User: A histidine, followed by a proline and an aspartate, marks the signature loop of a J domain. My target is the J domain of the chloroplastic chaperone protein dnaJ 20 from Arabidopsis thaliana, and my binder is a helical minibinder of 88 residues.

Target sequence: SFYDLLGVTESVTLPEIKQAYKQLARKYHPDVSPPDRVEEYTDRFIRVQEAYETLSDPRRRVLYDRDL

Starting binder: MKEVFDLMREVAEAAKDFREKYLRVLRSAIEAYEEGDYEDAEDLVANLANALVTYLEKSGKPEDIKLAKKVKREAKKAIKELRELAAQ

This is the structural model for those sequences.
């Protein structure tokens, strides 16, 4: 789930979602990521960004939660 | 910052399979920059540049490899600018 991708529970607040997202974006940053896993970390970053955009928008989050 | 955003938009628009995913990241980077969240903008620019370069280099076409080099150059310049802004 998008919650699993961010490493948070389904009950977290929007500020906590943003904080989790920031930590992951820093982890996948090419300056600190393993050079032999660039493609994997790129895919993970794109998925994490999608999760953040969905869960940080209250309307999109409600719709997403309905489909869980 | 306009130059890197325009370049990234051009590359993302041409990436049919991943177009929407790349454009979503670009929109978030621009929003962070406009809101003054320069650390967030720098992370987004760096990660998007990495994704676009990877996509372009997988093509193997000479024009795409040349474009990937341009993305690398413009992203490095933008990241330096964003880090300077974040330090103010």
């Amino acid at each position: 789930s998008f919650y699993d991708l961010l490493g948070v529970t389904e009950s977290v607040t929007l500020p906590e979602i943003k904080q989790a997202y920031k930590q992951l974006a820093r982890k996948y940053h090419p300056d600190v990521s393993p050079p032999d896993r660039v493609e994997e970390y790129t895919d993970r970053f794109i998925r994490v960004q999608e999760a953040y955009e969905t869960l940080s928008d209250p309307r999109r989050r409600v719709l997403y939660d309905r489909d869980l | 910052m306009k130059e890197v955003f325009d370049l990234m938009r051009e590359v993302a628009e041409a990436a049919k399979d991943f177009r929407e995913k790349y454009l979503r990241v670009l929109r978030s980077a621009i929003e962070a920059y406009e809101e003054g969240d320069y650390e967030d903008a720098e992370d987004l620019v760096a990660n998007l540049a990495n994704a676009l370069v990877t996509y372009l280099e997988k093509s193997g076409k000479p024009e795409d490899i040349k474009l990937a080099k341009k993305v690398k150059r413009e992203a490095k310049k933008a990241i330096k600018e964003l880090r300077e802004l974040a330090a103010q």

How are swaps in this binder judged?

Advisor: Each round is compared with the template, meaning the best design so far. All structures and effects on binding come from computation, with nothing measured at the bench. The first template is the starting binder, which has no reliable predicted position on the target.

User: True or false: A46W with K58N weakens binding.

Advisor: True, predicted binding is weaker. The swaps add a bulky ring and remove a positive charge in the binder's third helix. Neither design docks convincingly, so contacts cannot explain the difference.

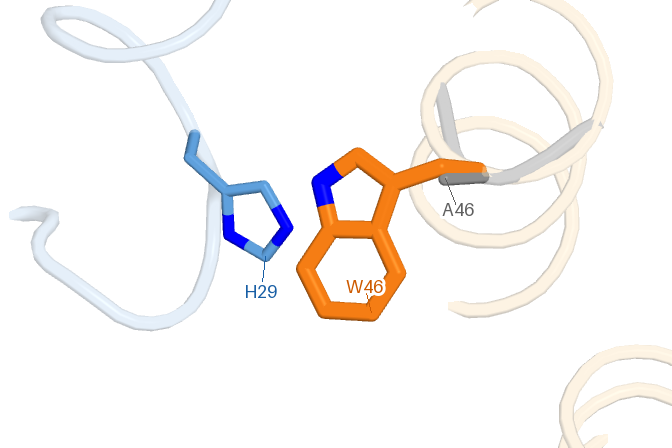
A46W near target His29, with the old binder overlaid on the new pose, the old side chain gray, the new one orange and target residues blue. Only one of the repeated predictions is pictured each time, with dashes for its possible hydrogen bonds; the text counts only contacts that most of the models share.

User: Would trading the template for the R24W variant improve our hit?

Advisor: No, it is a predicted setback. With either arginine or tryptophan at this position in the second helix, the binder's placement is uncertain, and so is the cause.

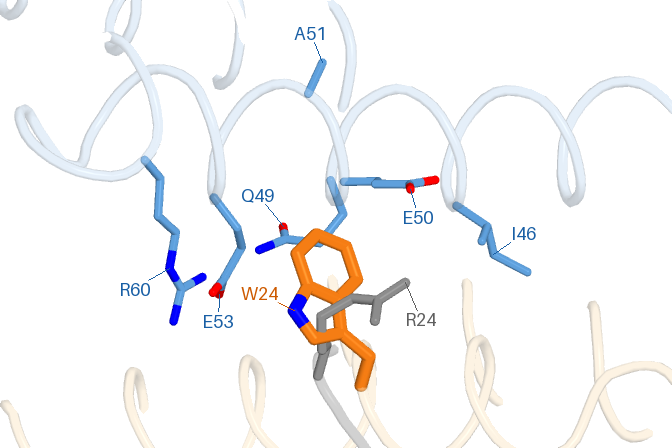
R24W beside target Gln49, Glu50, Glu53 and Arg60.

User: Is N50R predicted to improve on the template?

Advisor: Yes, by a large margin, and it becomes the template. The binder now takes a definite position. From the third helix, its Arg50 hydrogen-bonds to the backbone of target Tyr28 and to Ser33 and Thr42, while resting against Pro30, Val38 and Tyr41. Arginine's long stem and several hydrogen-bond donors probably let it anchor in and around the signature loop, where asparagine would fall short.

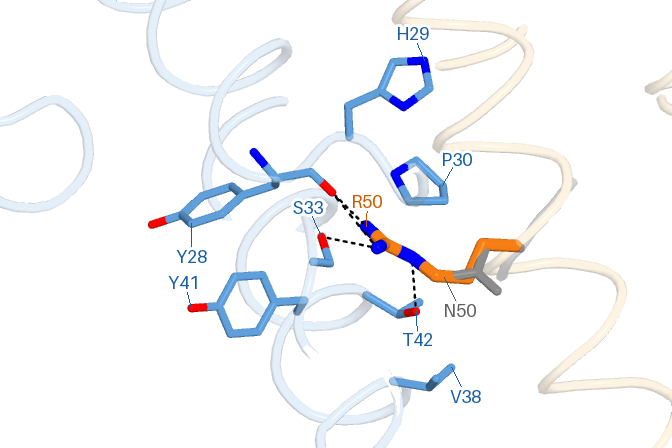
N50R among target Tyr28, Pro30, Ser33, Val38, Tyr41 and Thr42.

User: Is the variant with S28E, R50I and K58H an improvement?

Advisor: No, it is a large predicted step backward, with no dependable docking. Isoleucine cannot supply Arg50's hydrogen bonds. The template also has binder Ser28 bonding to target Gln49 and binder Lys58 forming a salt bridge with target Glu39, so all three swaps may contribute.

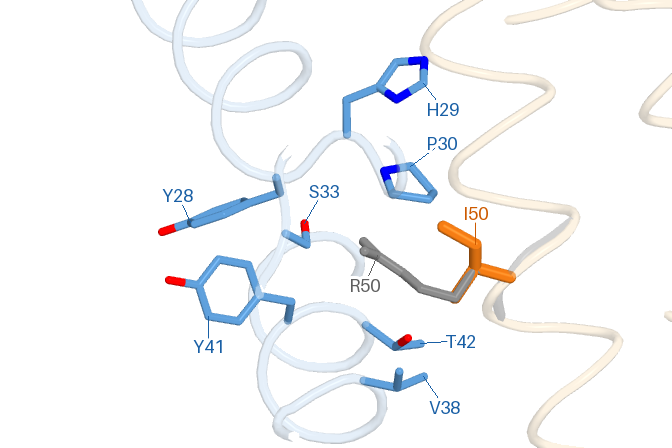
R50I overlaid on the earlier pose, near target Tyr28, Pro30, Ser33 and Thr42.

User: Could V25I cost the binder some grip?

Advisor: Yes, the modelled grip loosens. Val25, in the binder's second helix, touches target Phe45 and Gln49, whereas isoleucine keeps only Phe45. Binder Tyr22 also leaves target Ile46, and binder Arg24 leaves target Glu53 and Arg60. The extra carbon may nudge the helix out of place in this template.

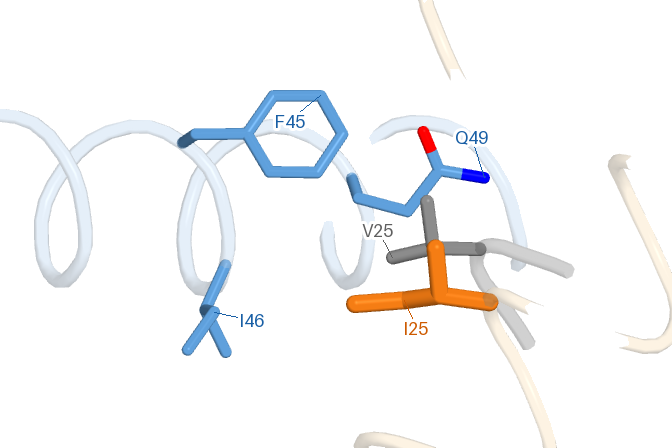
V25I beside target Phe45, Ile46 and Gln49.

User: True or false: combining R24K, S28Q and A46L makes a weaker binder.

Advisor: True, it is predicted to be much weaker and has no settled position. In the template, binder Arg24 lies against target Glu53, binder Ser28 bonds to target Gln49, and binder Ala46 sits against target His29 and Pro30. Enlarging the two small residues may crowd the interface, though neither swap is tested alone.

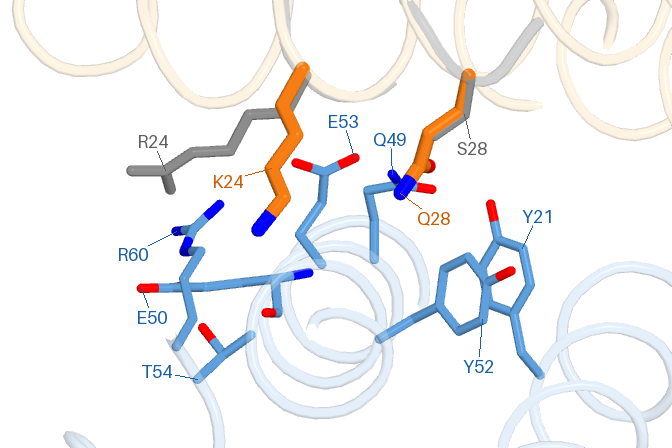
R24K and S28Q overlaid on the earlier pose, near target Tyr21, Gln49, Glu53 and Arg60.

User: Would adopting Y22L, R27N and R50E improve our hit?

Advisor: No, the computed result is a severe setback, and the docking becomes uncertain. Glutamate reverses Arg50's charge and lacks its donors, making it the likeliest culprit. Binder Tyr22's contact with target Ile46 is also at stake, while binder Arg27 has no consistent partner here.

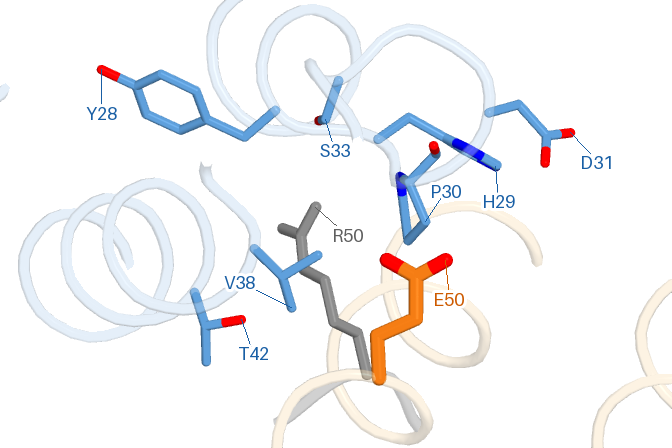
R50E overlaid on the earlier pose, near target Tyr28, Pro30, Asp31 and Ser33.

User: Is L44W expected to be an improvement?

Advisor: No, it is a big step backward in the predictions. Leu44, on the binder's third helix, fits against the rings of target Tyr21 and Phe45. With tryptophan no clear binding position emerges, which suggests that this hydrophobic patch has limited room.

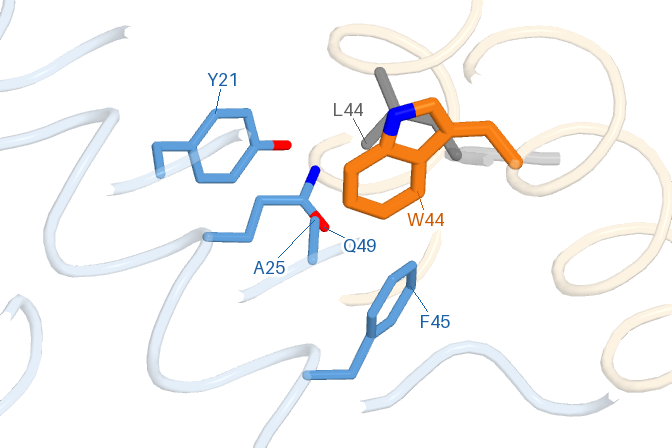
L44W beside target Tyr21, Ala25, Phe45 and Gln49.

User: Is R83Y better than the template for binding?

Advisor: No, it is computed to be far worse, with no reliable placement. Arg83, on the binder's fourth helix, forms a salt bridge with Asp31 of the target's signature loop. Tyrosine gives up that charge pairing, and its rigid ring may also fit poorly.

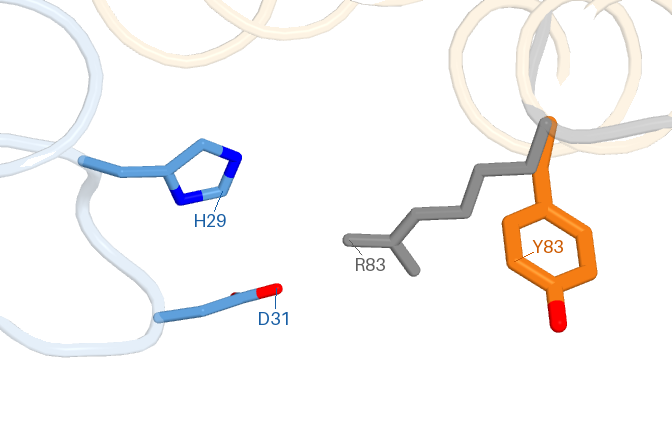
R83Y overlaid on the earlier pose, near target His29 and Asp31.

User: Could Y22L, A51V and R83K together loosen the grip?

Advisor: Yes, the predicted grip loosens sharply and the binder no longer settles in place. Its Tyr22 leans on target Ile46, its Ala51 just grazes target Thr42 and Ile46, and its Arg83 pairs with target Asp31. Lysine keeps the charge, so shorter reach or altered packing at the other two positions may be responsible.

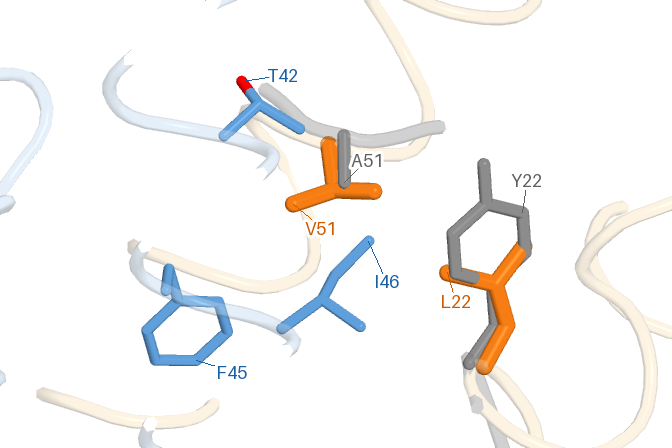
A51V and Y22L near target Thr42, Phe45 and Ile46.

User: True or false: D43L, L44N and N47T weaken binding.

Advisor: True, modelled binding weakens. Binder Leu43 keeps aspartate's contacts with target Ala25, Arg26 and His29. Binder Asn44 trades packing against target Tyr21 for a hydrogen bond, and binder Thr47 loses asparagine's bond to the target Ala25 backbone. The salt bridge from binder Asp40 to target Lys22 also goes. New contacts from binder Arg24 to target Gln49 and Glu50 apparently do not compensate.

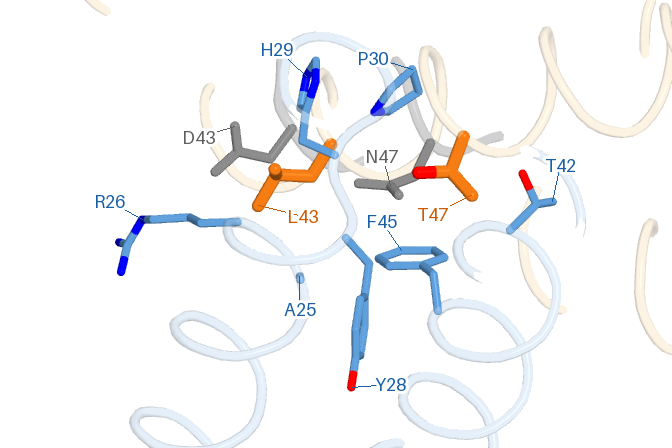
D43L and N47T near target Ala25, Arg26, His29, Thr42 and Phe45.

User: Would moving to V25L, S28Q and R50Q improve our hit?

Advisor: No, it is a major predicted setback. Binder Gln50 touches only target Val38, losing all of arginine's hydrogen bonds, which probably matters most. Meanwhile, binder Leu25 shifts from target Phe45 to Ile46, and binder Gln28 lies against target Gln49 and Glu53 without serine's hydrogen bond.

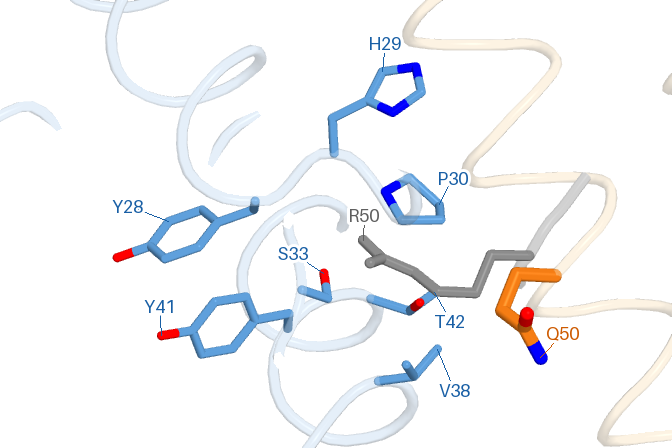
R50Q among target Tyr28, Pro30, Ser33, Val38 and Thr42.

User: Are E42Q, L44I and R83V together predicted to improve on the template?

Advisor: No, they come out roughly equal, so the template stays. Binder Gln42 keeps the hydrogen bond to target His29 while removing a negative charge near target Asp31. Binder Ile44 holds target Tyr21 but loses Phe45, and binder Val83 gives up the salt bridge. Gains and losses may cancel. That bridge is dispensable here, so its loss may not fully explain R83Y.

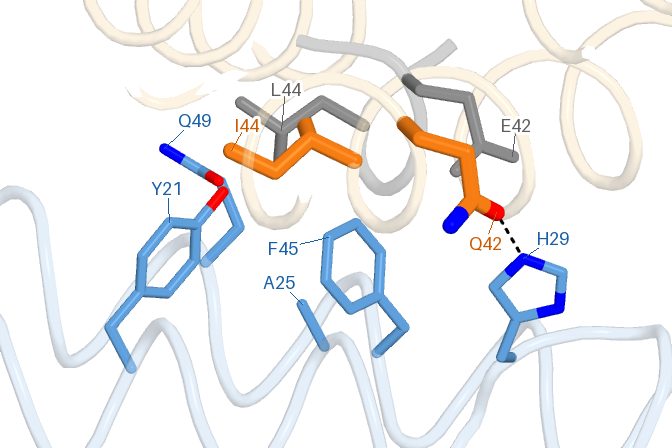
L44I and E42Q near target Tyr21, His29 and Phe45.

User: Is R50S an improvement over the template?

Advisor: No, predicted binding falls steeply and the defined docking disappears. Serine is presumably too short to span the target's Tyr28 backbone, Ser33 and Thr42. As a lone swap, it shows how much this template depends on Arg50.

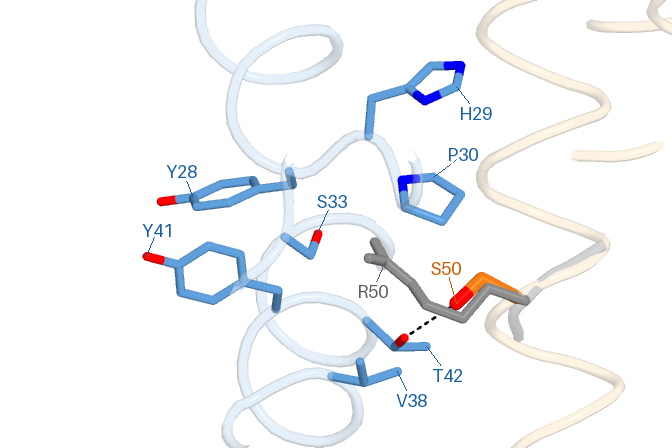
R50S among target Tyr28, Pro30, Ser33 and Thr42.

User: Could R24S with N47I cost the binder some grip?

Advisor: No, the predicted grip tightens greatly, and both swaps enter the template. Binder Arg24 lies against target Glu53, but also near the like charge of target Arg60. Serine removes that likely repulsion and hydrogen-bonds to target Gln49 and Glu53. Binder Ile47 exchanges a backbone hydrogen bond for packing against target Ala25 and Tyr28, keeping Phe45. Elsewhere, binder Glu35 gains a salt bridge to target Lys18, while Arg50 loses touch with target Tyr41. Either swap could drive the gain.

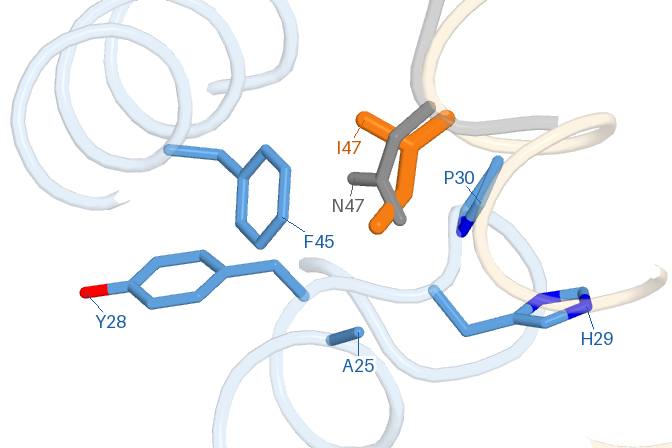
N47I beside target Ala25, Tyr28 and Phe45.

User: True or false: S24R with D43K makes a weaker binder.

Advisor: True, it is expected to be far weaker. Binder Asp43 forms a salt bridge with target Arg26, and lysine puts a like charge there instead. Binder Arg24 gains a salt bridge to target Glu53 but forfeits serine's hydrogen bonds to Gln49. Contacts with target Lys18 and Tyr21 also go, and both swaps plausibly share the blame.

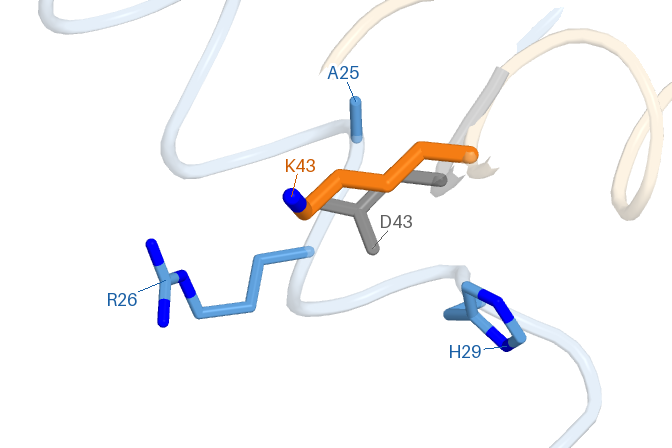
D43K beside target Ala25, Arg26 and His29.

User: Would switching to E42L, R50A and A51G improve our hit?

Advisor: No, it is a heavy computed setback, without a trustworthy docking. Alanine cannot fill Arg50's place against target Pro30 and Val38, and leucine cannot keep binder Glu42's hydrogen bond to target His29. Binder Ala51 only brushes target Thr42, but glycine there may destabilize the helix.

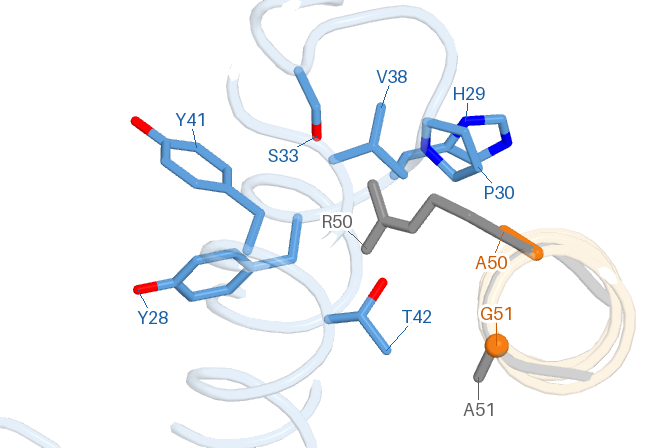
R50A and A51G overlaid on the earlier pose, near target Pro30, Val38 and Thr42.

User: Is V25D with D37Y predicted to be an improvement?

Advisor: No, it is a long step backward, and the predicted placement becomes unreliable. Binder Val25 rests against target Gln49, and partly burying a charge there is probably costly. Asp37, in a binder loop, has only a glancing contact with target Lys22, though its swap may also count.

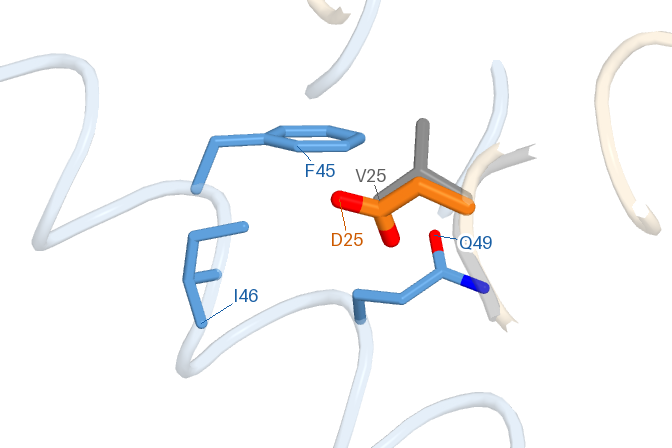
V25D overlaid on the earlier pose, near target Phe45, Ile46 and Gln49.

User: Is the variant with F18M, V25I and I47N an improvement?

Advisor: Yes, it is a predicted improvement and becomes the template. In the second helix, binder Met18 reaches target Ile46, where phenylalanine has no steady contact, and binder Ile25 touches target Phe45 as well as Gln49. Binder Asn47 gives up some packing to regain its bond to the target Ala25 backbone. Binder Lys21 gains a salt bridge to target Glu50, while binder Tyr22 leaves Ile46. Since V25I alone hurts an earlier template, either its effect depends on its neighbours or the other swaps outweigh it.

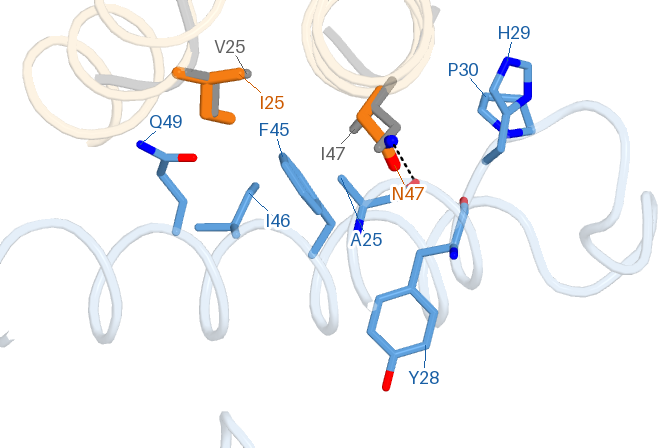
I47N and V25I near target Ala25, Phe45, Ile46 and Gln49.

User: Which design is best overall?

Advisor: That latest template, which carries F18M, R24S, V25I and N50R. It is predicted to bind far better than the start, with a confidently modelled interface.

Final binder: MKEVFDLMREVAEAAKDMREKYLSILRSAIEAYEEGDYEDAEDLVANLARALVTYLEKSGKPEDIKLAKKVKREAKKAIKELRELAAQ

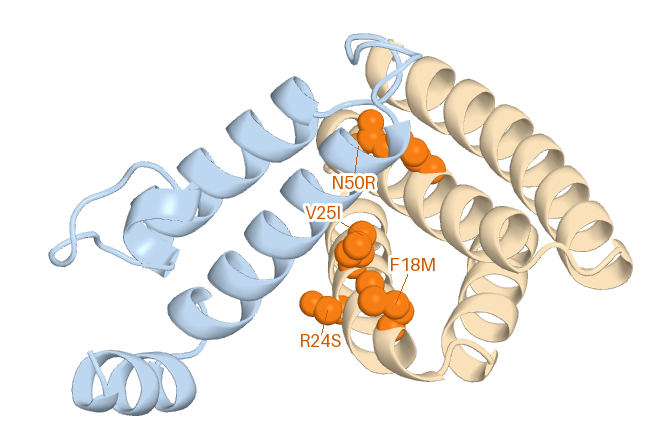
The whole complex, with the target pale blue, the binder pale orange and side chains that differ from the start as orange spheres.

User: What does this target want from a binder?

Advisor: Above all, the predictions favor arginine at binder position 50, reaching target Tyr28, Pro30, Ser33 and Thr42. Every variant that replaces it fares far worse.

They also favor moderately sized hydrophobic side chains at binder positions 18, 25 and 44, covering target Ile46, Phase45 and Tyr21. Serines at binder positions 24 and 28 suit target Gln49, and alanine at 46 fits against target His29 and Pro30. Binder position 47 accepts asparagine or isoleucine, depending on the accompanying swaps.

Around that core, the favored design matches charges. Binder Glu35, Glu39, Asp40 and Asp43 face target Lys18, Lys22 and Arg26, while binder Lys21, Arg27, Lys58 and Arg83 pair with target Glu50, Glu53, Glu39 and Asp31, respectively.

The predictions argue against tryptophan at binder positions 24 and 44 and tyrosine at 83. Less firmly, because the evidence comes from combined swaps, they also disfavor bulk at 28 and 46, a negative charge at 25 and a positive charge at 43.